# Helices and a tail on a GNAT acetyltransferase

The binder covers a helical face of a GNAT family acetyltransferase from Hydrogenoanaerobacterium and reaches into the neighbouring strands. It is a 71-residue minibinder whose helices 1, 2 and 4 lie on that face, while its C-terminal tail meets the strands.

Target sequence: MALQFDIENKEKKIMNMICKQMDYTSFPLLKPLWVKLVENNGSNSTYFSHLFKTFTFEVHESLLQQKIASGCEVIFFVLLSKEGGEPGGFCAVNCNRELGEGEIEMLYVDERLRGSGYGKLLMSKALAYFDENGISNLKLCVAFGNDKAIGFYQKFGFYPFTIDMLRK

Starting binder: MFESEIRFYLASSPEVRERDERIFEAFAERFGYQRLFRRYKRSSGPERIRLFAQLMSLYQRFYERFRFVQI

In silico complex, binder last:
């Protein structure tokens, strides 16, 4: 009882996160969470887990820098403790104002923070950002077979459209 | 075509170009674009810039689908 109560109180105190908007220059701060996200996507890939090992942080940096060079904005919404420490989660978005298009590139909440509404918080911040900027043509990608993620995003109005098929 | 990729090439620092060249080599070897990469390595001037942009477009198109949201 006392030990379990102390553990639960410590976890709740640690899980008291706020969401802060950051620009592209903060991307290196997110690398530890980025690695966990890509590893999780790879481990959940039935047919192509090996391909995710080739998707490195440097590749994603190149992708984002190219989007910025083409006129897109890149924004991060980051979960931080007021007491400092490492980020607990993030949402990466890109936005093309000229075309009125936006994309949620990544969304990840560390395992220790799951089940506390932080995924919804990150999504709400991203959608509010798009709404405030008049951007309604939105998309995201979910790994094949990840029904939990699909169900989550459907609550925000995203539905599957097509499936890409790769030959092994 | 490739206007944004060419602009990115021209604006890139030597360090960024070297990074992207490492990405191109690894990508080409793994996915069967070795002939295109060798043409790039042998090229100069405007042709080199166009081949850089072509390689960048290929790997970016492939890897854009690896940016998966997770919950």
């Amino acid at each position: 009882m006392a030990l379990q109560f102390d553990i639960e109180n410590k976890e709740k105190k640690i899980m008291n996160m706020i969401c802060k908007q950051m620009d592209y220059t903060s991307f290196p701060l997110l690398k530890p969470l980025w690695v966990k996200l890509v590893e999780n996507n790879g481990s959940n890939s039935t047919y192509f887990s090996h391909l995710f090992k080739t998707f490195t942080f440097e590749v994603h940096e190149s992708l984002l820098q190219q989007k910025i060079a083409s006129g897109c904005e890149v924004i991060f919404f980051v979960l931080l403790s007021k007491e400092g420490g490492e980020p607990g989660g993030f949402c990466a978005v890109n936005c093309n104002r000229e075309l009125g298009e936006g994309e949620i590139e990544m969304l990840y909440v560390d395992e220790r923070l799951r089940g506390s509404g932080y995924g919804k918080l990150l999504m709400s911040k991203a959608l509010a950002y798009f709404d405030e900027n008049g951007i309604s043509n939105l998309k995201l990608c979910v790994a094949f077979g990840n029904d939990k993620a699909i169900g989550f995003y459907q609550k925000f109005g995203f539905y599957p459209f097509t499936i890409d098929m790769l030959r092994k | 075509m490739f206007e944004s990729e060419i602009r990115f090439y021209l604006a890139s620092s030597p360090e960024v170009r070297e990074r992207d060249e490492r990405i191109f080599e690894a990508f080409a070897e793994r996915f069967g674009y070795q002939r295109l990469f060798r043409r790039y390595k042998r090229s100069s001037g405007p042709e080199r810039i166009r081949l850089f942009a072509q390689l960048m477009s290929l790997y970016q198109r492939f890897y854009e689908r690896f940016r998966f949201v997770q919950i």

The structures and binding effects here are a model's predictions, not measurements. Each design makes substitutions in the working design, the best binder so far, and is compared with it.

## The tail and the helical face

In the binder's tail, V69 packs against target I104, M106, L107, L140 and Y153 and pairs its backbone with C141. Binder I71 rests on target K148, A149 and F152. How do V69R and I71Q alter recognition?

Prediction: recognition worsens. R69 hydrogen-bonds to the target backbone but loses M106 and L107, while Q71 keeps only F152. A long, charged side chain probably suits valine's greasy pocket poorly.

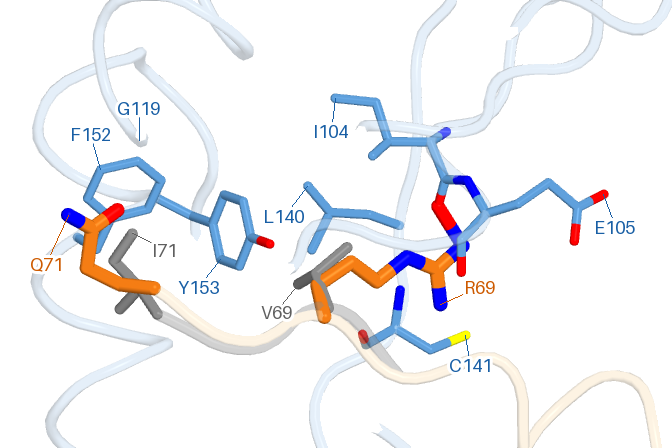
V69R and I71Q near target I104, L140 and F152, with old side chains gray, new ones orange and target residues blue. Each close-up shows one of several predicted models, with close polar atoms joined by dashes; the text goes by what most predictions agree on, which may be fewer bonds.

Binder R22 forms a salt bridge with target E58, and binder F66 sits against target L51, F52 and F55. Would R22N with F66S mature affinity?

Prediction: no, affinity erodes sharply. The model cannot place the binder reliably. Losing both a charge pair and a large hydrophobic side chain could explain that.

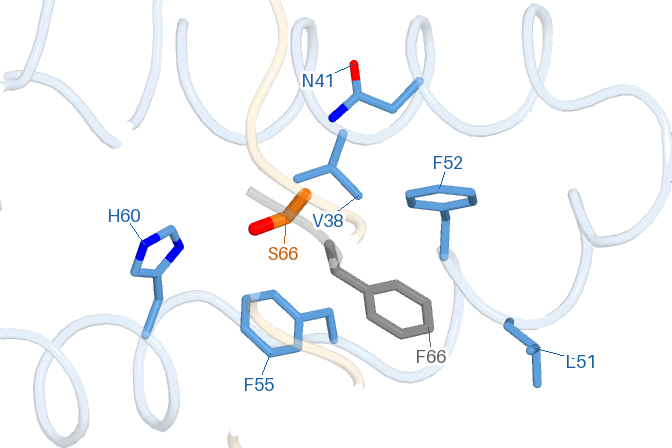
F66S beside target L51, F52 and F55.

Binder E5 only grazes target Q66, whereas binder Y63 hydrogen-bonds to target T54 and lies against F55 and V59. Should E5Q with Y63R be avoided?

Prediction: yes, binding drops steeply, and no dependable pose emerges. Y63R is the likelier culprit, since it brings a charge to a largely nonpolar patch.

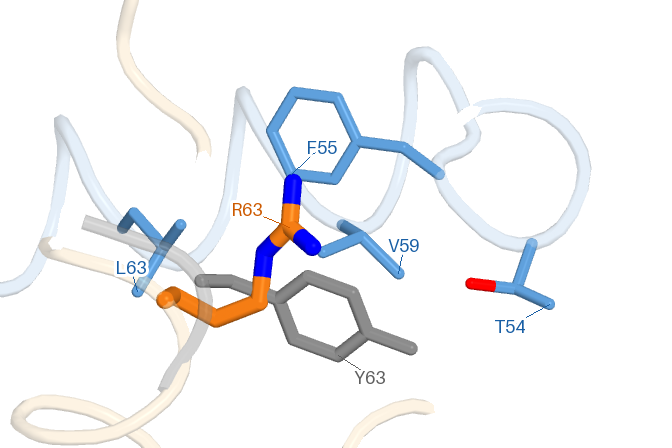
Y63R with target T54, F55, V59 and L63.

Binder Q70 touches target L37, N40 and Y108 and hydrogen-bonds to L107 and N146, while I71 covers target K148, A149 and F152. Suppose Q70N and I71E were present. Would this be a poorer binder?

Prediction: no, about as good as before. N70 keeps its backbone pairing with target L107 and adds hydrogen bonds to N40 and N41, perhaps offsetting E71 reaching only F152.

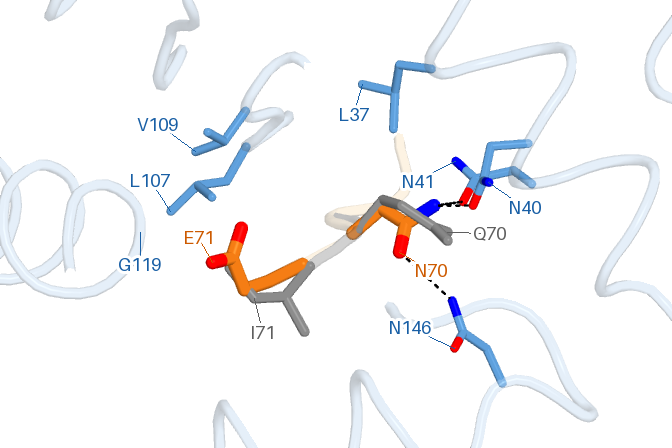
Q70N and I71E near target L37, N40, N41 and N146.

In helix 4, binder Y59 rests on target V59 and hydrogen-bonds to S62, while binder Y63 engages target T54, F55 and V59. How do Y59F and Y63H change recognition?

Prediction: recognition is essentially unchanged. The hydrogen bonds to target S62 and T54 disappear, but both new rings touch V59 and L63. Ring packing may matter more here than hydroxyl groups.

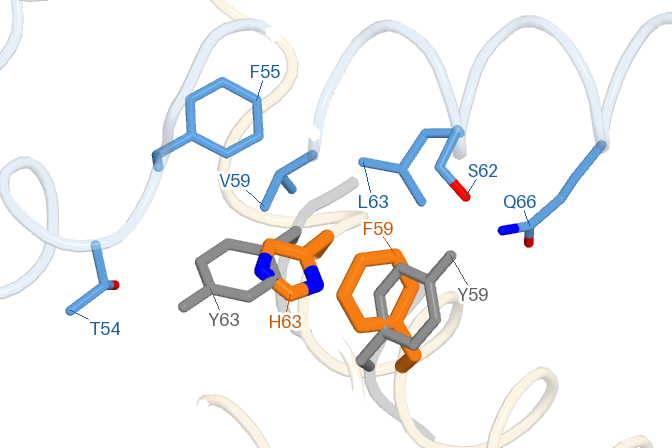
Y63H and Y59F against target T54, F55, V59 and L63.

Binder F8 lies across target Q65, Q66 and A69, and binder F66 meets target L51, F52 and F55. Would F8L with F66Y count as affinity-maturing?

Prediction: no, affinity falls heavily, with no trustworthy placement of the binder. Both substitutions look mild, but the added hydroxyl may fit the hydrophobic patch badly, and leucine may cover less surface.

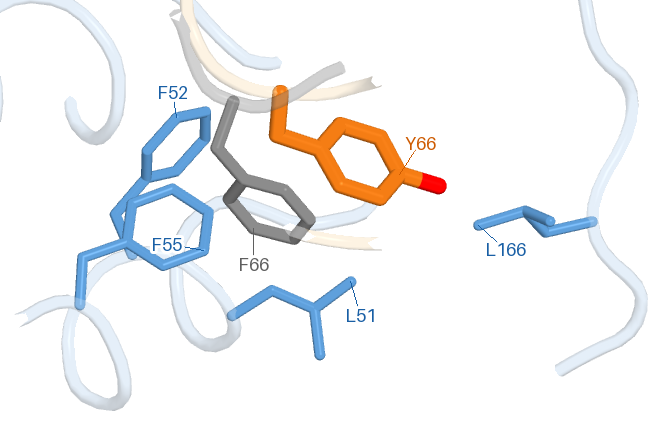
F66Y among target L51, F52, F55 and L166.

## Helix 2, helix 4 and the tail

Binder R19 leans on target E58 and S62 and hydrogen-bonds to Q65, and its neighbour D20 bonds to target S62. Should R19L with D20H be avoided?

Prediction: yes, binding drops. H20 preserves the bond to target S62, but L19 touches only E58. This polar stretch may prefer arginine's reach and hydrogen bonding.

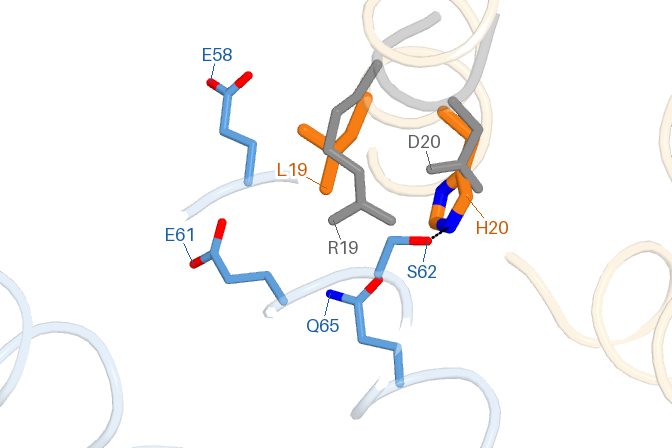
R19L and D20H facing target E58, S62 and Q65.

Binder F31 contacts target L51, and binder R65 pairs with target D164. Suppose the design carried F31V and R65K. Would it bind less well?

Prediction: no, about equally well. K65 retains the salt bridge, as another cation can, while V31 makes no lasting contact. The touch from F31 seems dispensable.

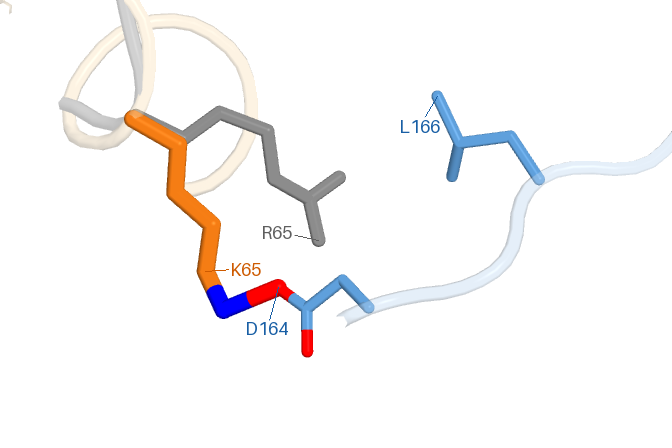
R65K next to target D164 and L166.

Binder Y59 meets target V59 and S62, and binder I71 meets target K148, A149 and F152. How does combining Y59F with I71Q affect recognition?

Prediction: recognition improves, and this becomes the working design. F59 trades a hydrogen bond for packing across target V59, S62 and L63, which plausibly suits this mostly nonpolar spot. Q71 touches only F152. Neither substitution appears alone, so the credit stays with the pair.

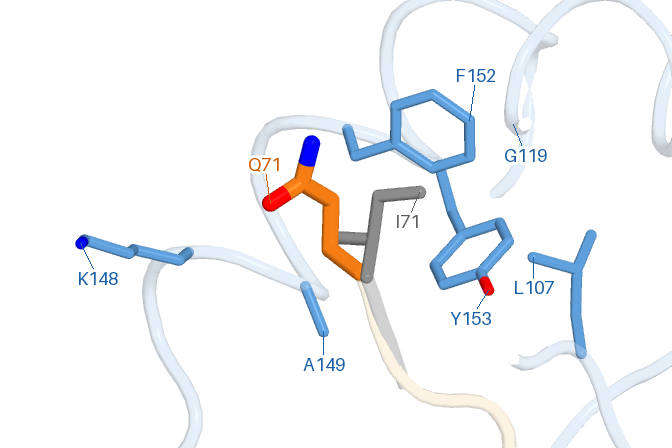
I71Q near target K148, A149 and F152.

Binder F68 nestles among target N41, F52, C141, V142 and A143, and binder Q71 touches target F152. Would F68M with Q71F raise affinity?

Prediction: no, affinity stays flat. M68 keeps target F52, C141 and A143 and adds a backbone bond to E105, so a flexible hydrophobe seems acceptable. F71 regains K148 and A149 without a net benefit.

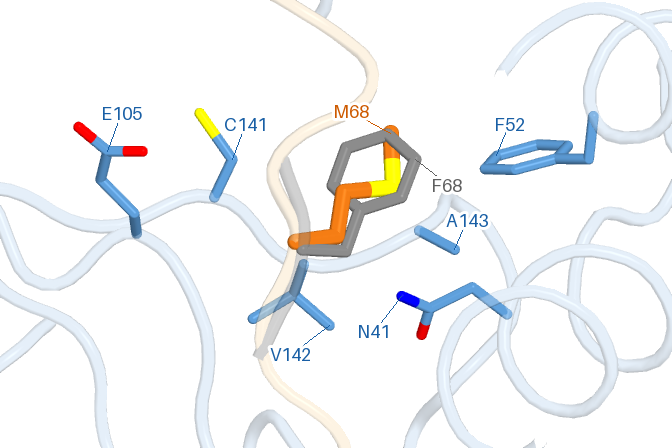
F68M beside target N41, F52, E105 and C141.

Binder M56 rests on target Q66, and binder Y63 both packs against and hydrogen-bonds to target T54. Are M56S and Y63F best avoided?

Prediction: not necessarily; the pair is neutral. S56 hydrogen-bonds to target Q66, and F63 lies on T54, F55, V59 and L63. As with histidine, a ring at binder position 63 appears sufficient.

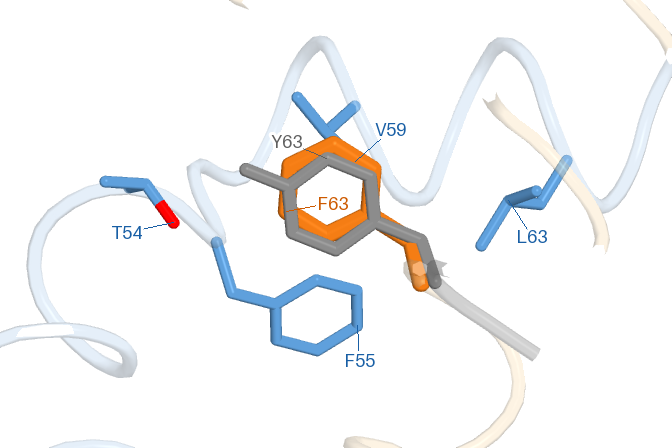
Y63F against target T54, F55, V59 and L63.

Binder F66 covers target L51, F52 and F55, while binder V69 fills the pocket around target L107 and L140. Suppose F66V and V69R were present. Would binding suffer?

Prediction: yes, severely. V66 has no stable contact, R69 ends up at target F55, and binder R65 loses target D164. Altering both hydrophobic sites apparently dislodges the tail.

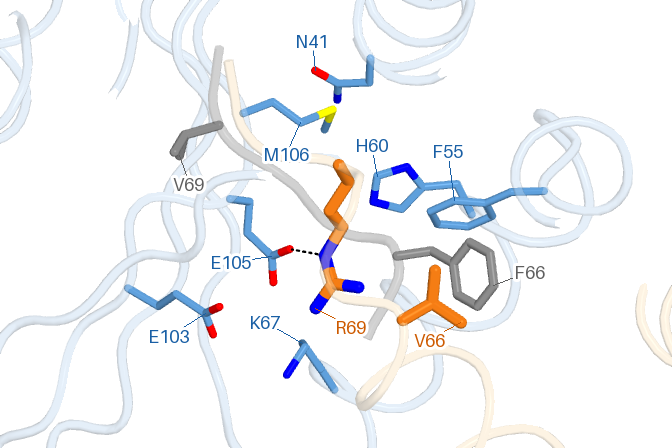
V69R and F66V near target F55, H60 and E105, with the old binder overlaid on the new pose.

## Helix 1 and the rest of the interface

Binder F8 spans target Q65, Q66 and A69, and binder R30 leans on target T54. How do F8V and R30A alter recognition?

Prediction: recognition weakens. V8 reaches only target Q66, and A30 holds no regular contact. Both side chains are probably too short to cover the same surface.

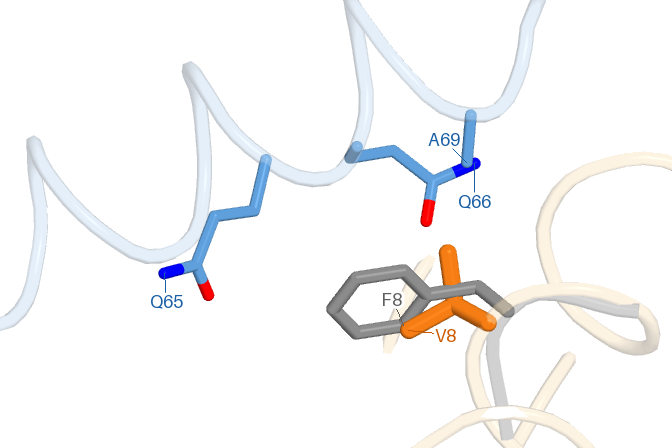
F8V opposite target Q65, Q66 and A69.

Binder F66 sits on target L51, F52 and F55, and binder F68 between target F52 and the C141 to A143 segment. Would F66I with F68R be a maturing change?

Prediction: no, it erodes affinity. I66 keeps the same partners, but R68 retains only target C141, and binder V69 loses target L140. Arginine likely fits this hydrophobic space less well than phenylalanine or methionine.

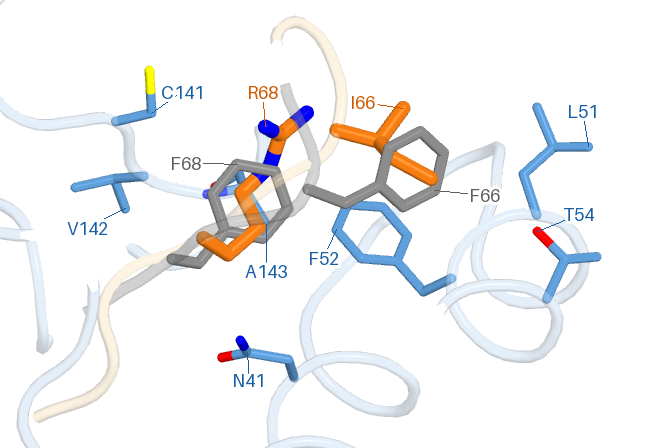
F68R and F66I near target L51, F52, C141 and V142.

Binder F8 covers target Q65, Q66 and A69, and binder R22 pairs with target E58. Should F8Q with R22Q be avoided?

Prediction: yes, binding declines. Neither glutamine stays in contact, and binder Y9 takes over F8's partners. That hints that this surface favors a ring, though the lost salt bridge may also matter.

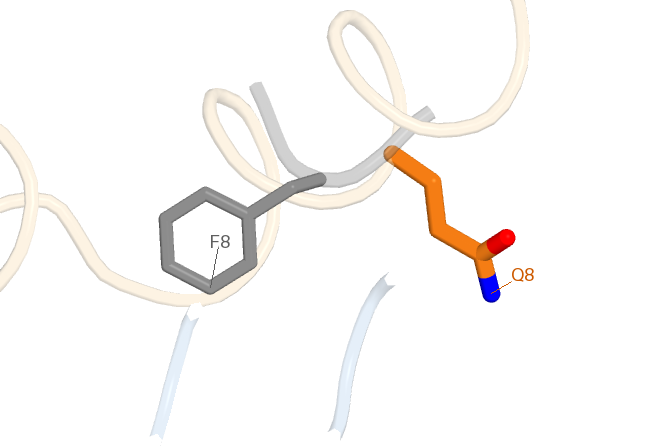
F8Q, with the old binder overlaid on the new pose and no target residue close enough to draw.

Binder I23 packs against target E58 and V59, and binder M56 against target Q66. Suppose I23L and M56Y were introduced. Would the binder be poorer?

Prediction: no, a better one, and both substitutions join the working design. L23 keeps the same partners. Y56 still touches target Q66 and adds hydrogen bonds to the side chain and backbone of S62, while binder S4 bonds to target Q66. Tyrosine's mix of packing and polarity may explain the gain, though leucine could contribute.

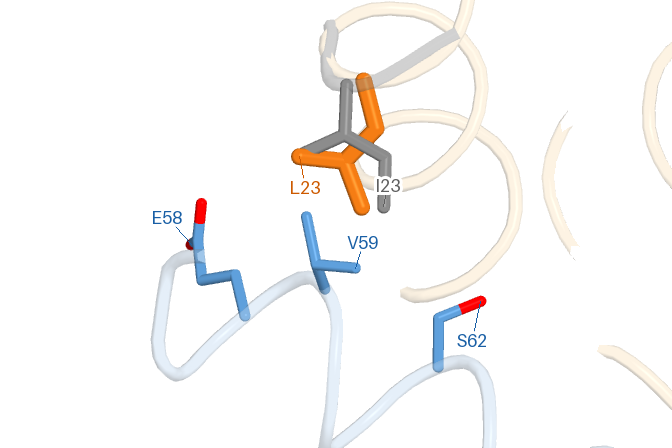
I23L beside target E58, V59 and S62.

## Where helix 4 meets the tail

In this working design, F66 still lies on target L51, F52 and F55, and V69 also touches target V142 in its pocket. How do F66V and V69R affect recognition on this background?

Prediction: recognition worsens greatly. R69 forms a salt bridge with target E103 but loses M106, L107 and V142. V66 loses target L51, and binder F68 leaves target C141, V142 and A143. The new charge pair apparently cannot replace that packing.

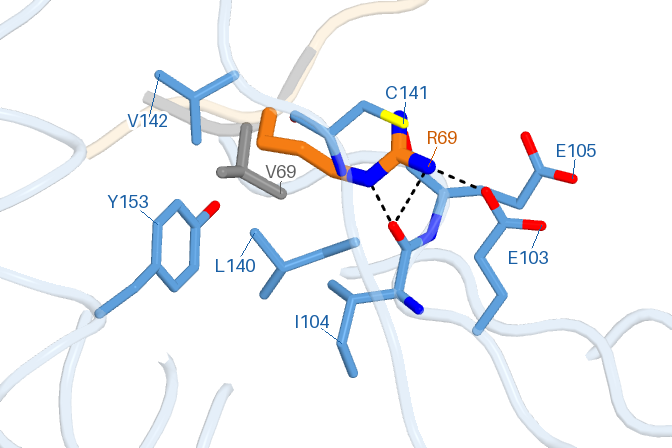
V69R among target E103, I104, E105 and L140.

Binder F66 rests on the target's L51, F52 and F55 patch, and binder V69 contacts target I104, M106 and L107, among others. Would F66L with V69Q mature affinity?

Prediction: no, affinity decreases. L66 loses target L51, while Q69 bonds to the target backbone but gives up I104, M106 and L107. Even an uncharged polar group seems a poor fit, though the two effects cannot be separated.

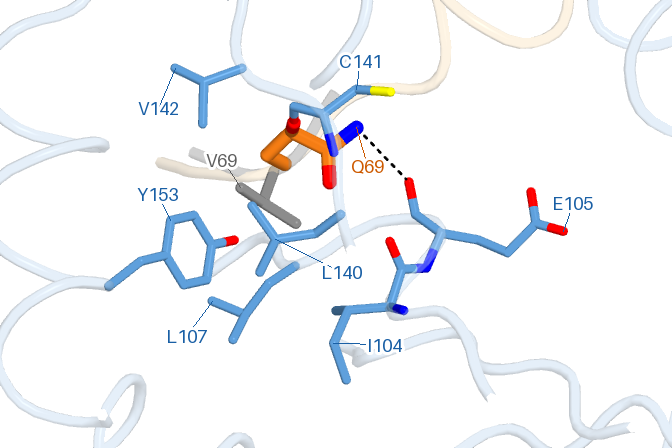
V69Q near target E105, L140, C141 and Y153.

## What this target wants

The best design carries I23L, M56Y, Y59F and I71Q. It is predicted to bind far better than the starting binder, with a confidently modelled interface.

Final binder: MFESEIRFYLASSPEVRERDERLFEAFAERFGYQRLFRRYKRSSGPERIRLFAQLYSLFQRFYERFRFVQQ

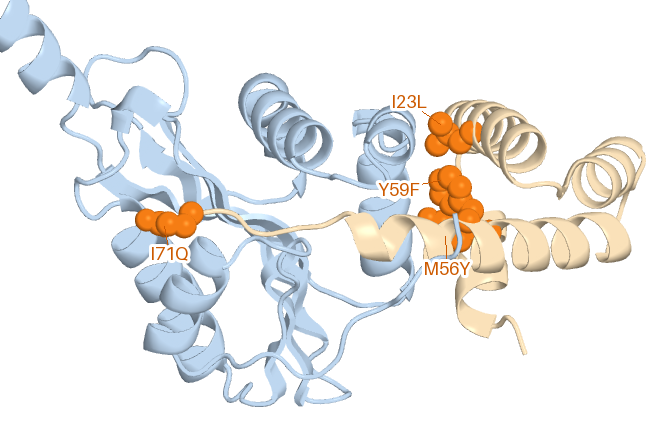
The final complex, with the target pale blue, the binder pale orange and side chains that differ from the start as orange spheres.

The predictions favor a hydrophobic centre, though substitutions always come in pairs, so each position's role is inferred. The binder does best with phenylalanine at 66 against target L51, F52 and F55, phenylalanine or methionine at 68, and valine at 69 with its backbone paired to target C141. Binder position 63 suits a ring, whether tyrosine, phenylalanine or histidine.

Along the target's helical face, the model favors keeping binder F8 over target Q65 to A69, and binder R19 and R22 near target E58. It also favors F59 together with Q71, and L23 together with Y56, which bonds to target S62. Binder positions 31, 70 and 71 look more forgiving, and 65 accepts lysine.

The changes predicted to be worth avoiding are arginine at binder positions 63, 68 or 69, glutamine at 69, and the replacements tried for F8 and F66, including conservative-looking ones.